Q: A leucine in one of the target's loops sits against both a helix and a strand of the starting binder. The target is a PD(D/E)XK endonuclease domain-containing protein from Natrialbaceae, possibly just one domain of it: MSVADNADWGRTVETAACDRWPLEHVAGDDSPEWFDARTVAPIETPLASSPIAEEGTPVEVKACRRRYRGRYGRWWIRRENHERLLEAGGEYVLAVYDHAEGDVCRMALTSATTVDALVTSWWECGDGGRCADQYRQVPWTAAFDDLRGPGGR

The starting design is a 67-residue minibinder: MERVFEPLSFKLVKKAFERAVRNGAKQIVVTQPLTREQAEELKEYYEARGFTVELAEKVDGIAVVVR

The predicted pose of the binder on its target:
């Protein structure tokens, strides 16, 4: 399976998220680069200091493979985007897809403050150390249990 | 295979609570349904630390409010 065949999962997950929650996709060349959707109605969030995400709240959609080359897939979180989302009181959709089964197998909506608990440090890309170049990869097992059961096969 | 949606892991719930408390949150609400065992664990932990903890029965589990 080529990397190009995996490009459609971003759109698939965004579609699934907009089907599950009252979200609209933010499209266009002039759209903000730091989030993918916004709420079009208030949403009860599952874990927050504020249990309601108001209409118009920015939402970032993150998806990763359940497994890739024998390892758990990881969400790639850019520091600059995360900090903007956090400041805006935004939300994440965190999703895991199983490429072999052709399905989205885990999906949750949660606050950026919840995801912030998973990002305890930032890694650097290149030699700059600037916020725009910093990122963190987070394995999906940090936010979801692996449901393969005993043996983990 | 059917698509499976599931709540965030309880370990993340605990981490998020600890981060929010450390950051001075006035209230923390879990609207995600928890098992009674999970809810009682949070209650015991935070009452021991001086918070008021309320549990609310929901259709599919227990919601927790800490303040």
């Amino acid at each position: 399976m080529s990397v190009a065949d995996n490009a459609d999962w971003g759109r698939t997950v965004e579609t699934a998220a907009c089907d599950r929650w009252p979200l609209e996709h933010v499209a266009g060349d002039d759209s903000p680069e730091w989030f993918d959707a916004r709420t079009v109605a208030p949403i009860e969030t599952p874990l927050a200091s504020s249990p309601i995400a108001e209409e118009g709240t920015p939402v970032e959609v993150k998806a990763c493979r359940r497994r890739y080359r024998g390892r758990y897939g990881r969400w790639w979180i850019r520091r600059e985007n995360h900090e903007r989302l956090l400041e805006a009181g935004g939300e994440y959709v965190l999703a895991v897809y199983d490429h072999a089964e052709g399905d989205v197998c885990r999906m949750a909506l949660t606050s950026a403050t919840t995801v912030d608990a998973l990002v305890t440090s930032w890694w650097e890309c290149g030699d700059g150390g600037r916020c725009a170049d910093q990122y963190r990869q987070v394995p999906w097992t940090a936010a979801f249990d692996d449901l393969r059961g005993p043996g983990g096969r | 295979m059917e698509r499976v949606f599931e709540p965030l892991s309880f370990k993340l719930v605990k981490k998020a609570f600890e981060r929010a408390v450390r950051n001075g949150a006035k209230q923390i609400v879990v609207t995600q349904p928890l098992t009674r065992e999970q809810a009682e664990e949070l209650k015991e932990y935070y009452e021991a630390r001086g918070f008021t903890v309320e549990l609310a029965e929901k259709v599919d589990g227990i919601a927790v409010v800490v303040r």

How do they fit together?

A: Every structure and outcome here is computed, with nothing measured at the bench. That leucine is target Leu47, and binder Val13, Ala16, Phe17 and Val30 gather around it. The binder's first strand hydrogen-bonds to the same loop's backbone. Its first helix lies against target Thr114, Leu118 and Ala143, and its opening loop reaches target Arg106 and Met107. Each candidate edits the best design so far, and its edits carry forward only if it scores higher.

Q: What happens with R3L+L8W?

A: It scores below the starting design. Binder Arg3 only grazes the target, whereas Leu8 rests against target Ala108 and Thr110. Tryptophan may be too bulky there, but the candidate has no reliable placement, so neither edit can be singled out.

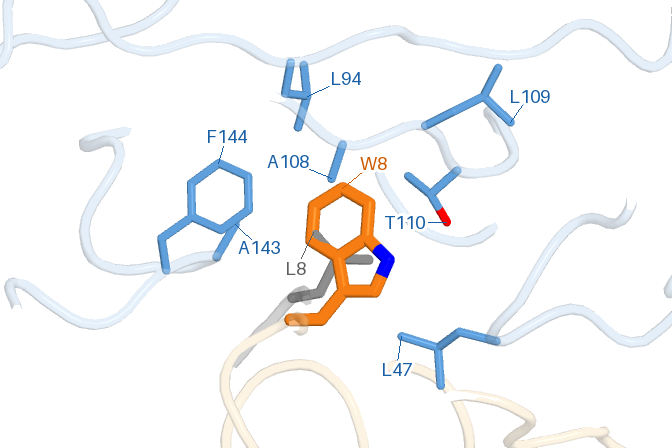
L8W, with the old side chain gray, the new one orange and target residues blue, including Ala108, Thr110 and Phe144. These views use one predicted model apiece and draw its polar contacts as dashes; only those that persist from model to model count as bonds in the text.

Q: And A25S+Q32L?

A: This is a far poorer predicted binder. Originally, binder Ala25 brushes target Ser49, and binder Gln32 lies against target Pro46. Leucine might seem a reasonable partner for proline, but no dependable pose emerges, and the contacts leave the drop unexplained.

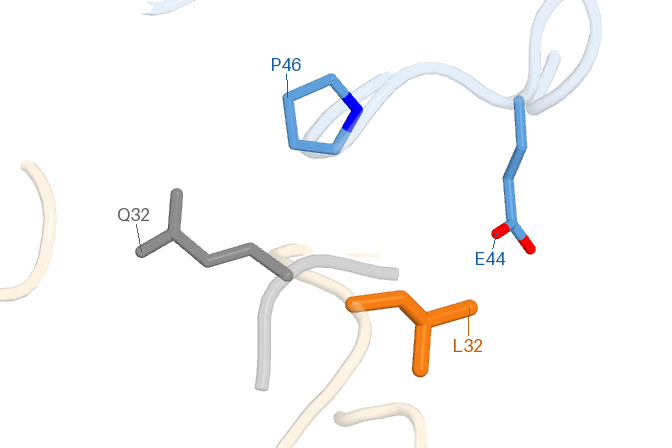
Q32L near target Glu44 and Pro46, with the candidate overlaid on the earlier pose.

Q: How does K11L+V30Y fare?

A: It underperforms in silico. Leucine cannot supply the side-chain hydrogen bond that binder Lys11 gives the backbone of target Thr141, and tyrosine may crowd target Leu47 where valine fits. Both are inferences, since the new placement is uncertain.

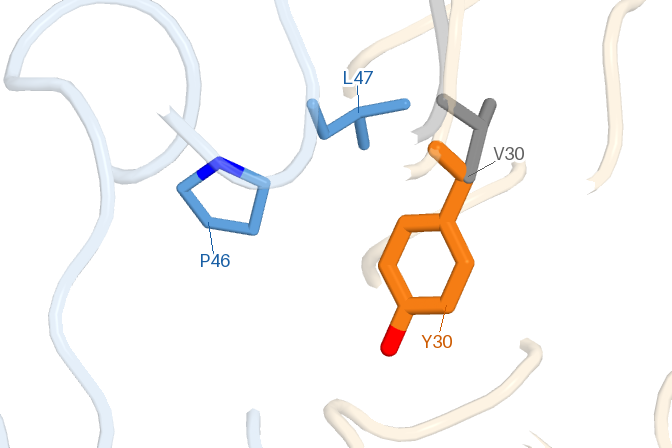
V30Y beside target Pro46 and Leu47.

Q: What about V4T+Q32D?

A: The pair is expected to hurt. Binder Val4 lightly touches the target strand around Cys105, while Gln32 leans on target Pro46. A shorter, charged aspartate may suit that nonpolar ring less well, though there is no trustworthy pose to check.

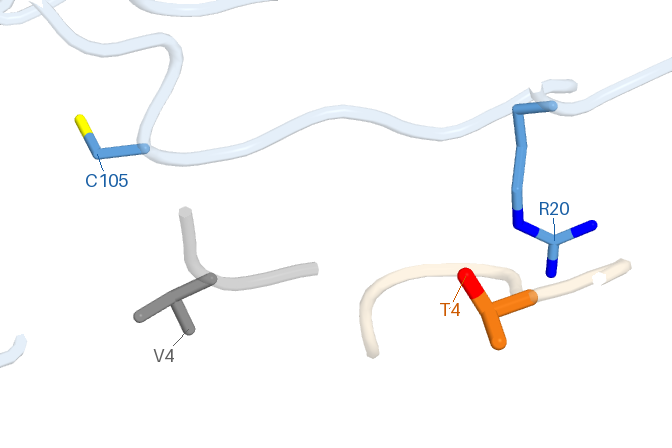
V4T near target Arg20 and Cys105, with the candidate overlaid on the earlier pose.

Q: And V4S+L8Q?

A: It scores far below the starting design, with no convincing placement. Both edits make hydrophobic side chains polar. Losing leucine's nonpolar contact with target Ala108 and Thr110 is a plausible cost, but serine could contribute too.

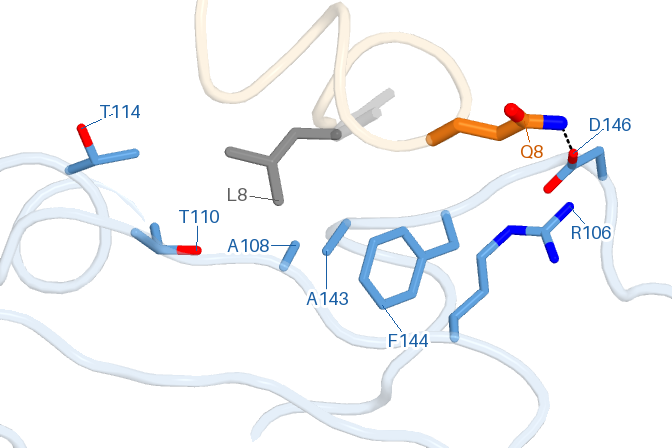
L8Q among target Ala108, Thr110, Ala143 and Phe144.

Q: What does P7G+K15L+V30A do?

A: It outperforms the starting design in silico, and all three edits carry forward. Binder Gly7 and Leu15 only skim the target, like their predecessors, and Ala30 touches target Leu47 less than valine does. Elsewhere, binder Phe5 gains a backbone hydrogen bond with target Cys105, and binder Val4 and Phe5 replace Glu6 against target Arg106. Glycine's flexibility may let the loop settle, but no edit is isolated.

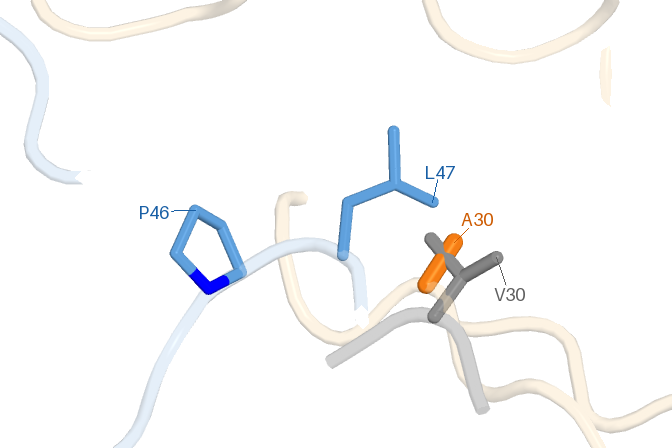
V30A beside target Pro46 and Leu47.

Q: How about E6L+L8W?

A: It falls far below the best design so far. There, binder Glu6 forms a salt bridge with target Arg20, and binder Leu8 nestles against target Leu47 and Ala108. Removing the charge and adding a large ring could spoil both contacts, although the resulting pose is unresolved.

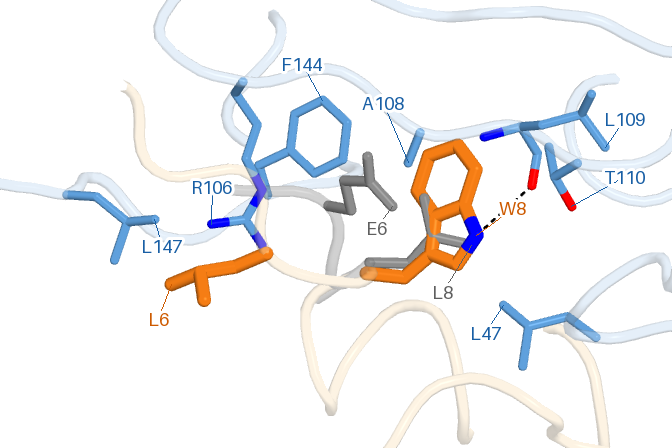
L8W and E6L, with target Leu47, Arg106, Ala108 and Phe144.

Q: What comes of A16H+Q32E?

A: It is a poorer predicted binder. Binder His16 keeps alanine's contact with target Leu47 and adds target Ala48, but binder Phe17 loses its hold on that leucine, perhaps through crowding. Binder Glu32 also gives up glutamine's packing and backbone hydrogen bond with target Pro46.

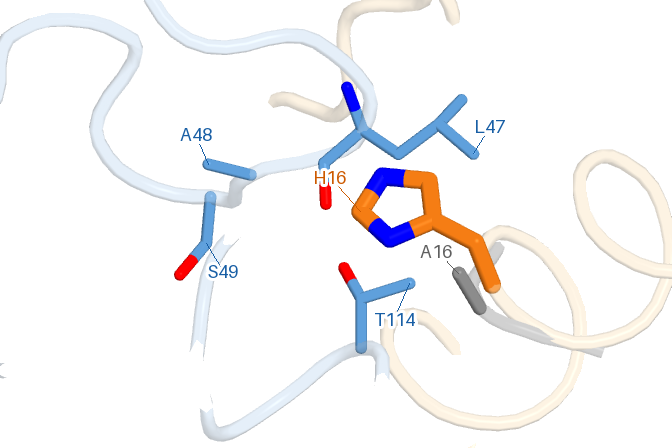
A16H near target Leu47, Ala48 and Thr114.

Q: And V4I+A30E?

A: This candidate underperforms in silico, and its pose shifts. Binder Val4 spans target Val104, Arg106 and Met107, while isoleucine keeps only Met107. Binder Glu30 gains a backbone hydrogen bond with target Leu47, but its neighbours lose theirs to target Ala48 and Thr45, suggesting a disturbed strand alignment.

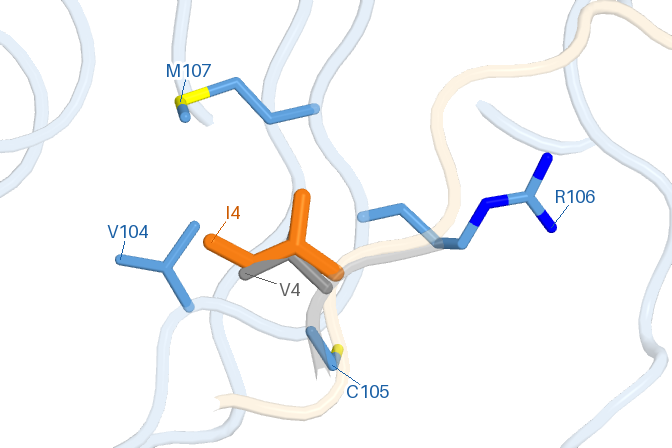
V4I beside target Val104, Arg106 and Met107.

Q: Where does L12I+T31Y land?

A: Far below the best design so far, with no reliable pose. Binder Leu12 fits among target Thr114, Leu118 and Ala143, and binder Thr31 hydrogen-bonds to the backbone of target Thr45 and Pro46. Isoleucine branches closer to the backbone and tyrosine is much larger than threonine, so either might upset a close fit.

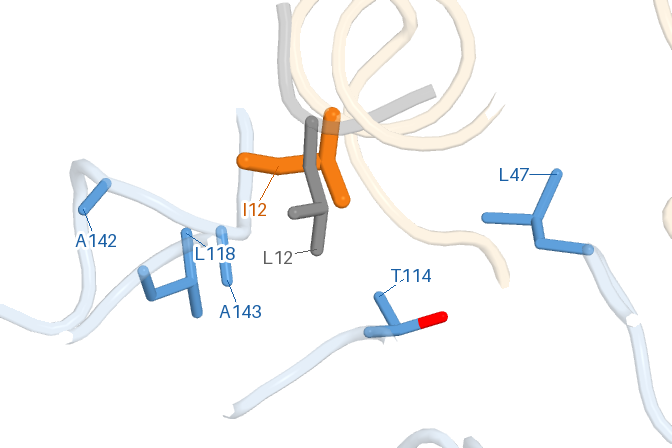
L12I among target Thr114, Leu118 and Ala143.

Q: What about V13I+R19H?

A: It is a better predicted binder, and both edits stay. Binder Ile13 meets target Leu47 as valine does, with more nonpolar surface to offer. Binder His19 trades arginine's salt bridge with target Asp116 for packing and a side-chain hydrogen bond, still touching target Ala117. Binder Ala16 also reaches target Thr114. The helix may sit more snugly, through either edit or both.

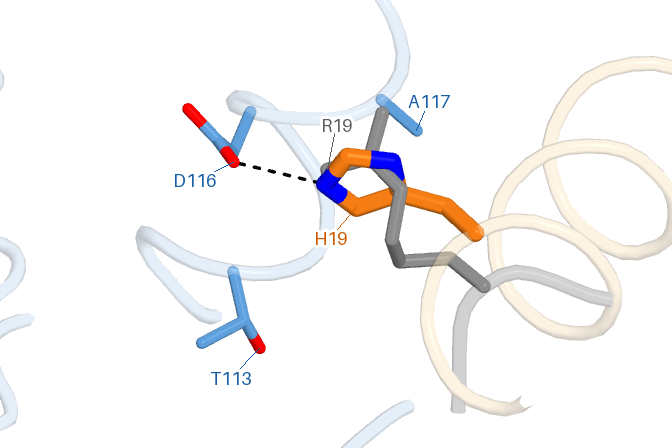
R19H near target Thr113, Asp116 and Ala117.

Q: How does R3Y+I13V compare?

A: It scores below the best design so far. Binder Tyr3, like arginine, hardly meets the target, and the restored Val13 still contacts target Leu47. However, binder Phe5 loses its backbone hydrogen bonds with target Cys105 and Met107, which may outweigh the new packing made by binder Phe5 and Leu8.

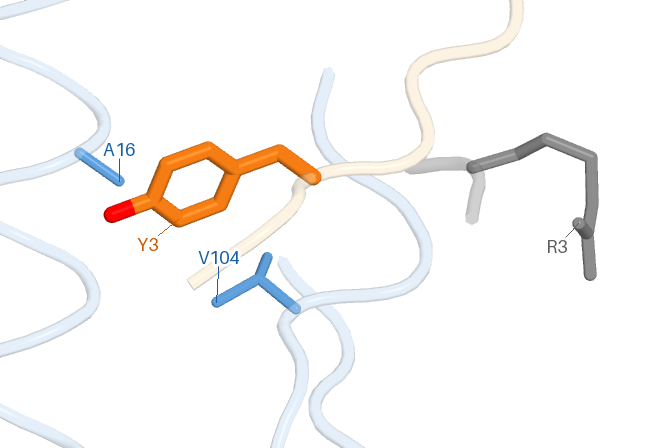
R3Y near target Ala16 and Val104, with the old binder overlaid on the new pose.

Q: And Y45R+A63S?

A: These edits are expected to help, and both carry forward. Binder position 45, in the second helix, and position 63, in the third strand, make no consistent target contact before or after. Binder Leu8 gains contact with target Leu47, but how the edits produce the improvement is unclear.

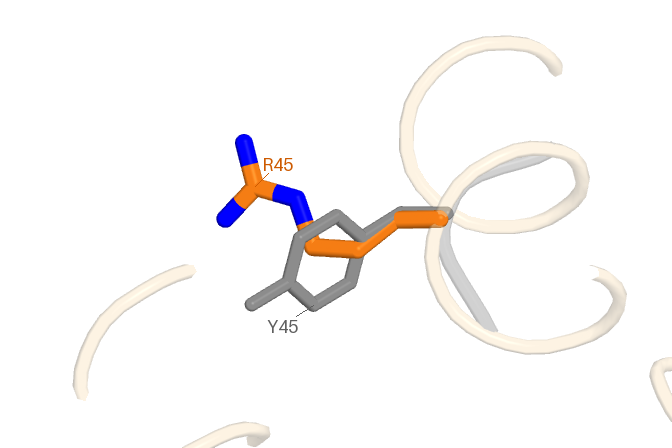
Y45R, with no target residue close enough to draw.

Q: What happens with V4I+F17Q?

A: It underperforms heavily in silico. Binder Phe17 lies against target Leu47, whereas glutamine finds no steady partner, and binder Ile28 loses that leucine too. Binder Ile4 keeps target Val104 but drops Arg106 and Met107. Thinner hydrophobic packing at both patches is a plausible cause.

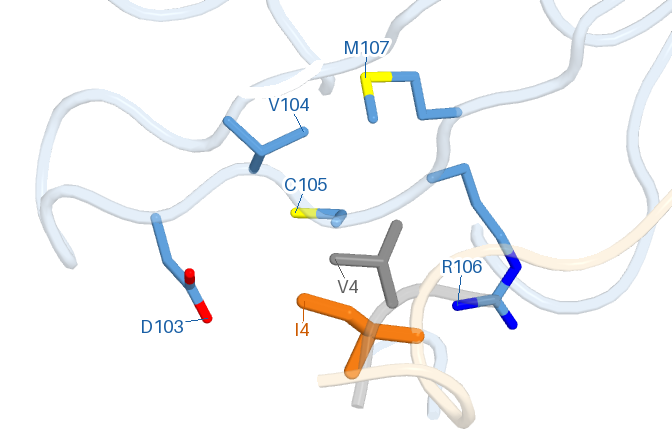
V4I along the target strand from Asp103 to Met107.

Q: What about H19K+I28L+T31S?

A: It is a much poorer predicted binder. Binder Lys19 restores a salt bridge with target Asp116, but binder Leu28 slips off target Leu47. Binder Ser31 preserves threonine's hydrogen bonds yet, lacking its methyl group, no longer rests on target Glu44. The charge pair apparently cannot offset the lost packing.

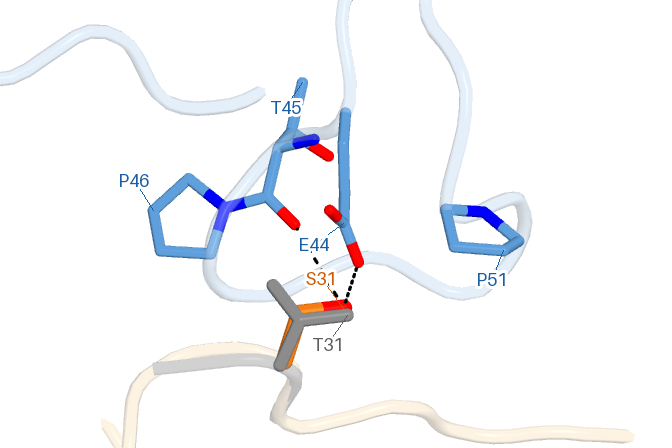
T31S beside target Glu44, Thr45 and Pro46.

Q: How does S9M+F17W fare?

A: It scores far below the best design so far. Binder Met9 keeps serine's backbone hydrogen bond with target Ala143 and spreads across target Ala142 to Asp145. But binder Trp17 loses phenylalanine's contact with target Leu47, and binder Phe5 loses its hydrogen bond with target Cys105. The larger ring may simply not fit, though methionine could share the blame.

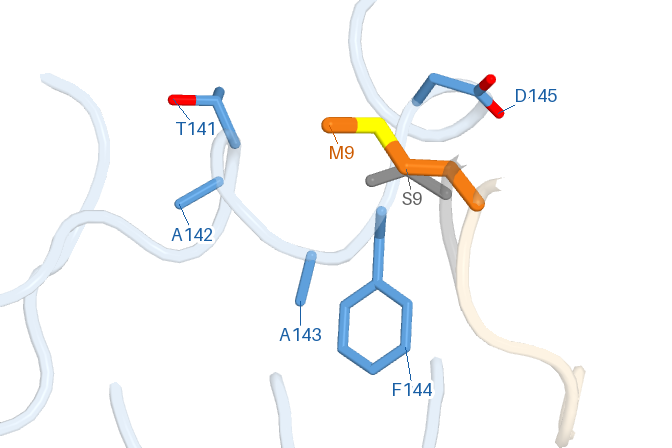
S9M beside target residues Thr141 to Asp145.

Q: And A25Q+T31F?

A: The pair is expected to hurt considerably. Binder Gln25 remains peripheral, like alanine. Binder Phe31 contacts target Glu44, Pro46 and Pro51, but has no hydroxyl to replace threonine's hydrogen bond to the backbone of target Thr45. Binder Ile28 also leaves target Leu47. These losses probably matter more than the added surface.

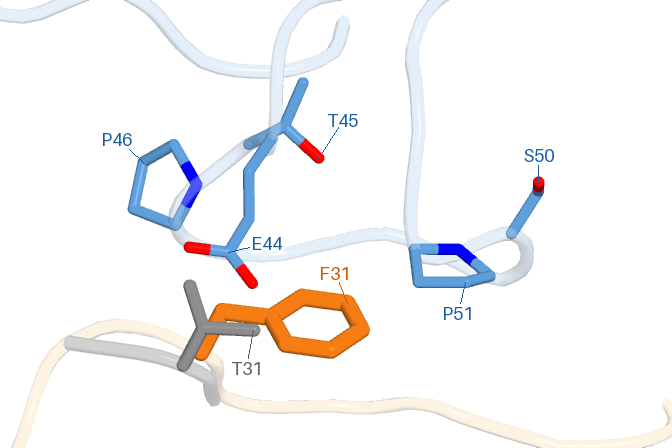
T31F among target Glu44, Thr45, Pro46 and Pro51.

Q: What does G7P+L15K+H19R do?

A: Restoring these starting residues gives a far poorer predicted binder. Binder positions 7 and 15 still only graze the target, and Arg19 regains its salt bridge with target Asp116. Meanwhile, binder Val4 loses target Val104, Arg106 and Met107. That fits the idea that proline restricts the opening loop, without separating it from the other edits.

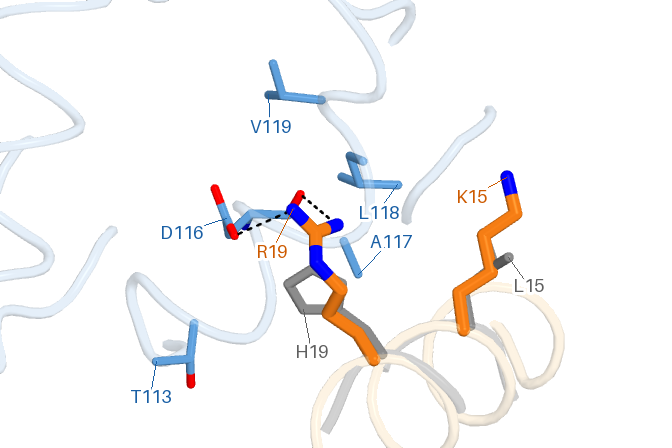
H19R and L15K near target Asp116, Ala117 and Leu118.

Q: Which design is best overall?

A: The one carrying P7G+V13I+K15L+R19H+V30A+Y45R+A63S, which scores far above the start and has a confidently predicted interface: MERVFEGLSFKLIKLAFEHAVRNGAKQIVATQPLTREQAEELKERYEARGFTVELAEKVDGISVVVR

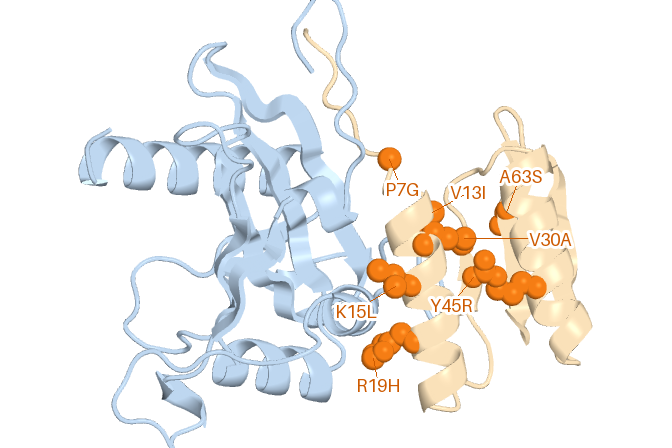
The whole final complex, with the target pale blue, the binder pale orange and side chains that differ from the start as orange spheres.

Q: So what does this target want from a binder?

A: The predictions favor a hydrophobic cradle around target Leu47, built from binder Leu8, Ile13, Ala16, Phe17 and Ile28, with binder Leu12 against the neighbouring target helices. They also favor backbone hydrogen bonds from binder Val29, Thr31 and Gln32 to the leucine's loop, from binder Phe5 to target Cys105 and Met107, and from binder Ser9 to target Ala143.

On the binder, the preferred combination has valine at 4, flexible glycine at 7, small alanine at 30 and threonine at 31, offering both hydroxyl and methyl. Binder Glu6 pairs with target Arg20, and binder His19 with target Asp116.

Because the edits come in groups, the warnings are inferences: avoid tryptophan or glutamine at binder positions 8 and 17, aromatic rings at 31, and substitutions at 4 or 32. In these models, extra surface or another salt bridge is a poor trade for losing the fit around target Leu47 or the backbone pairing.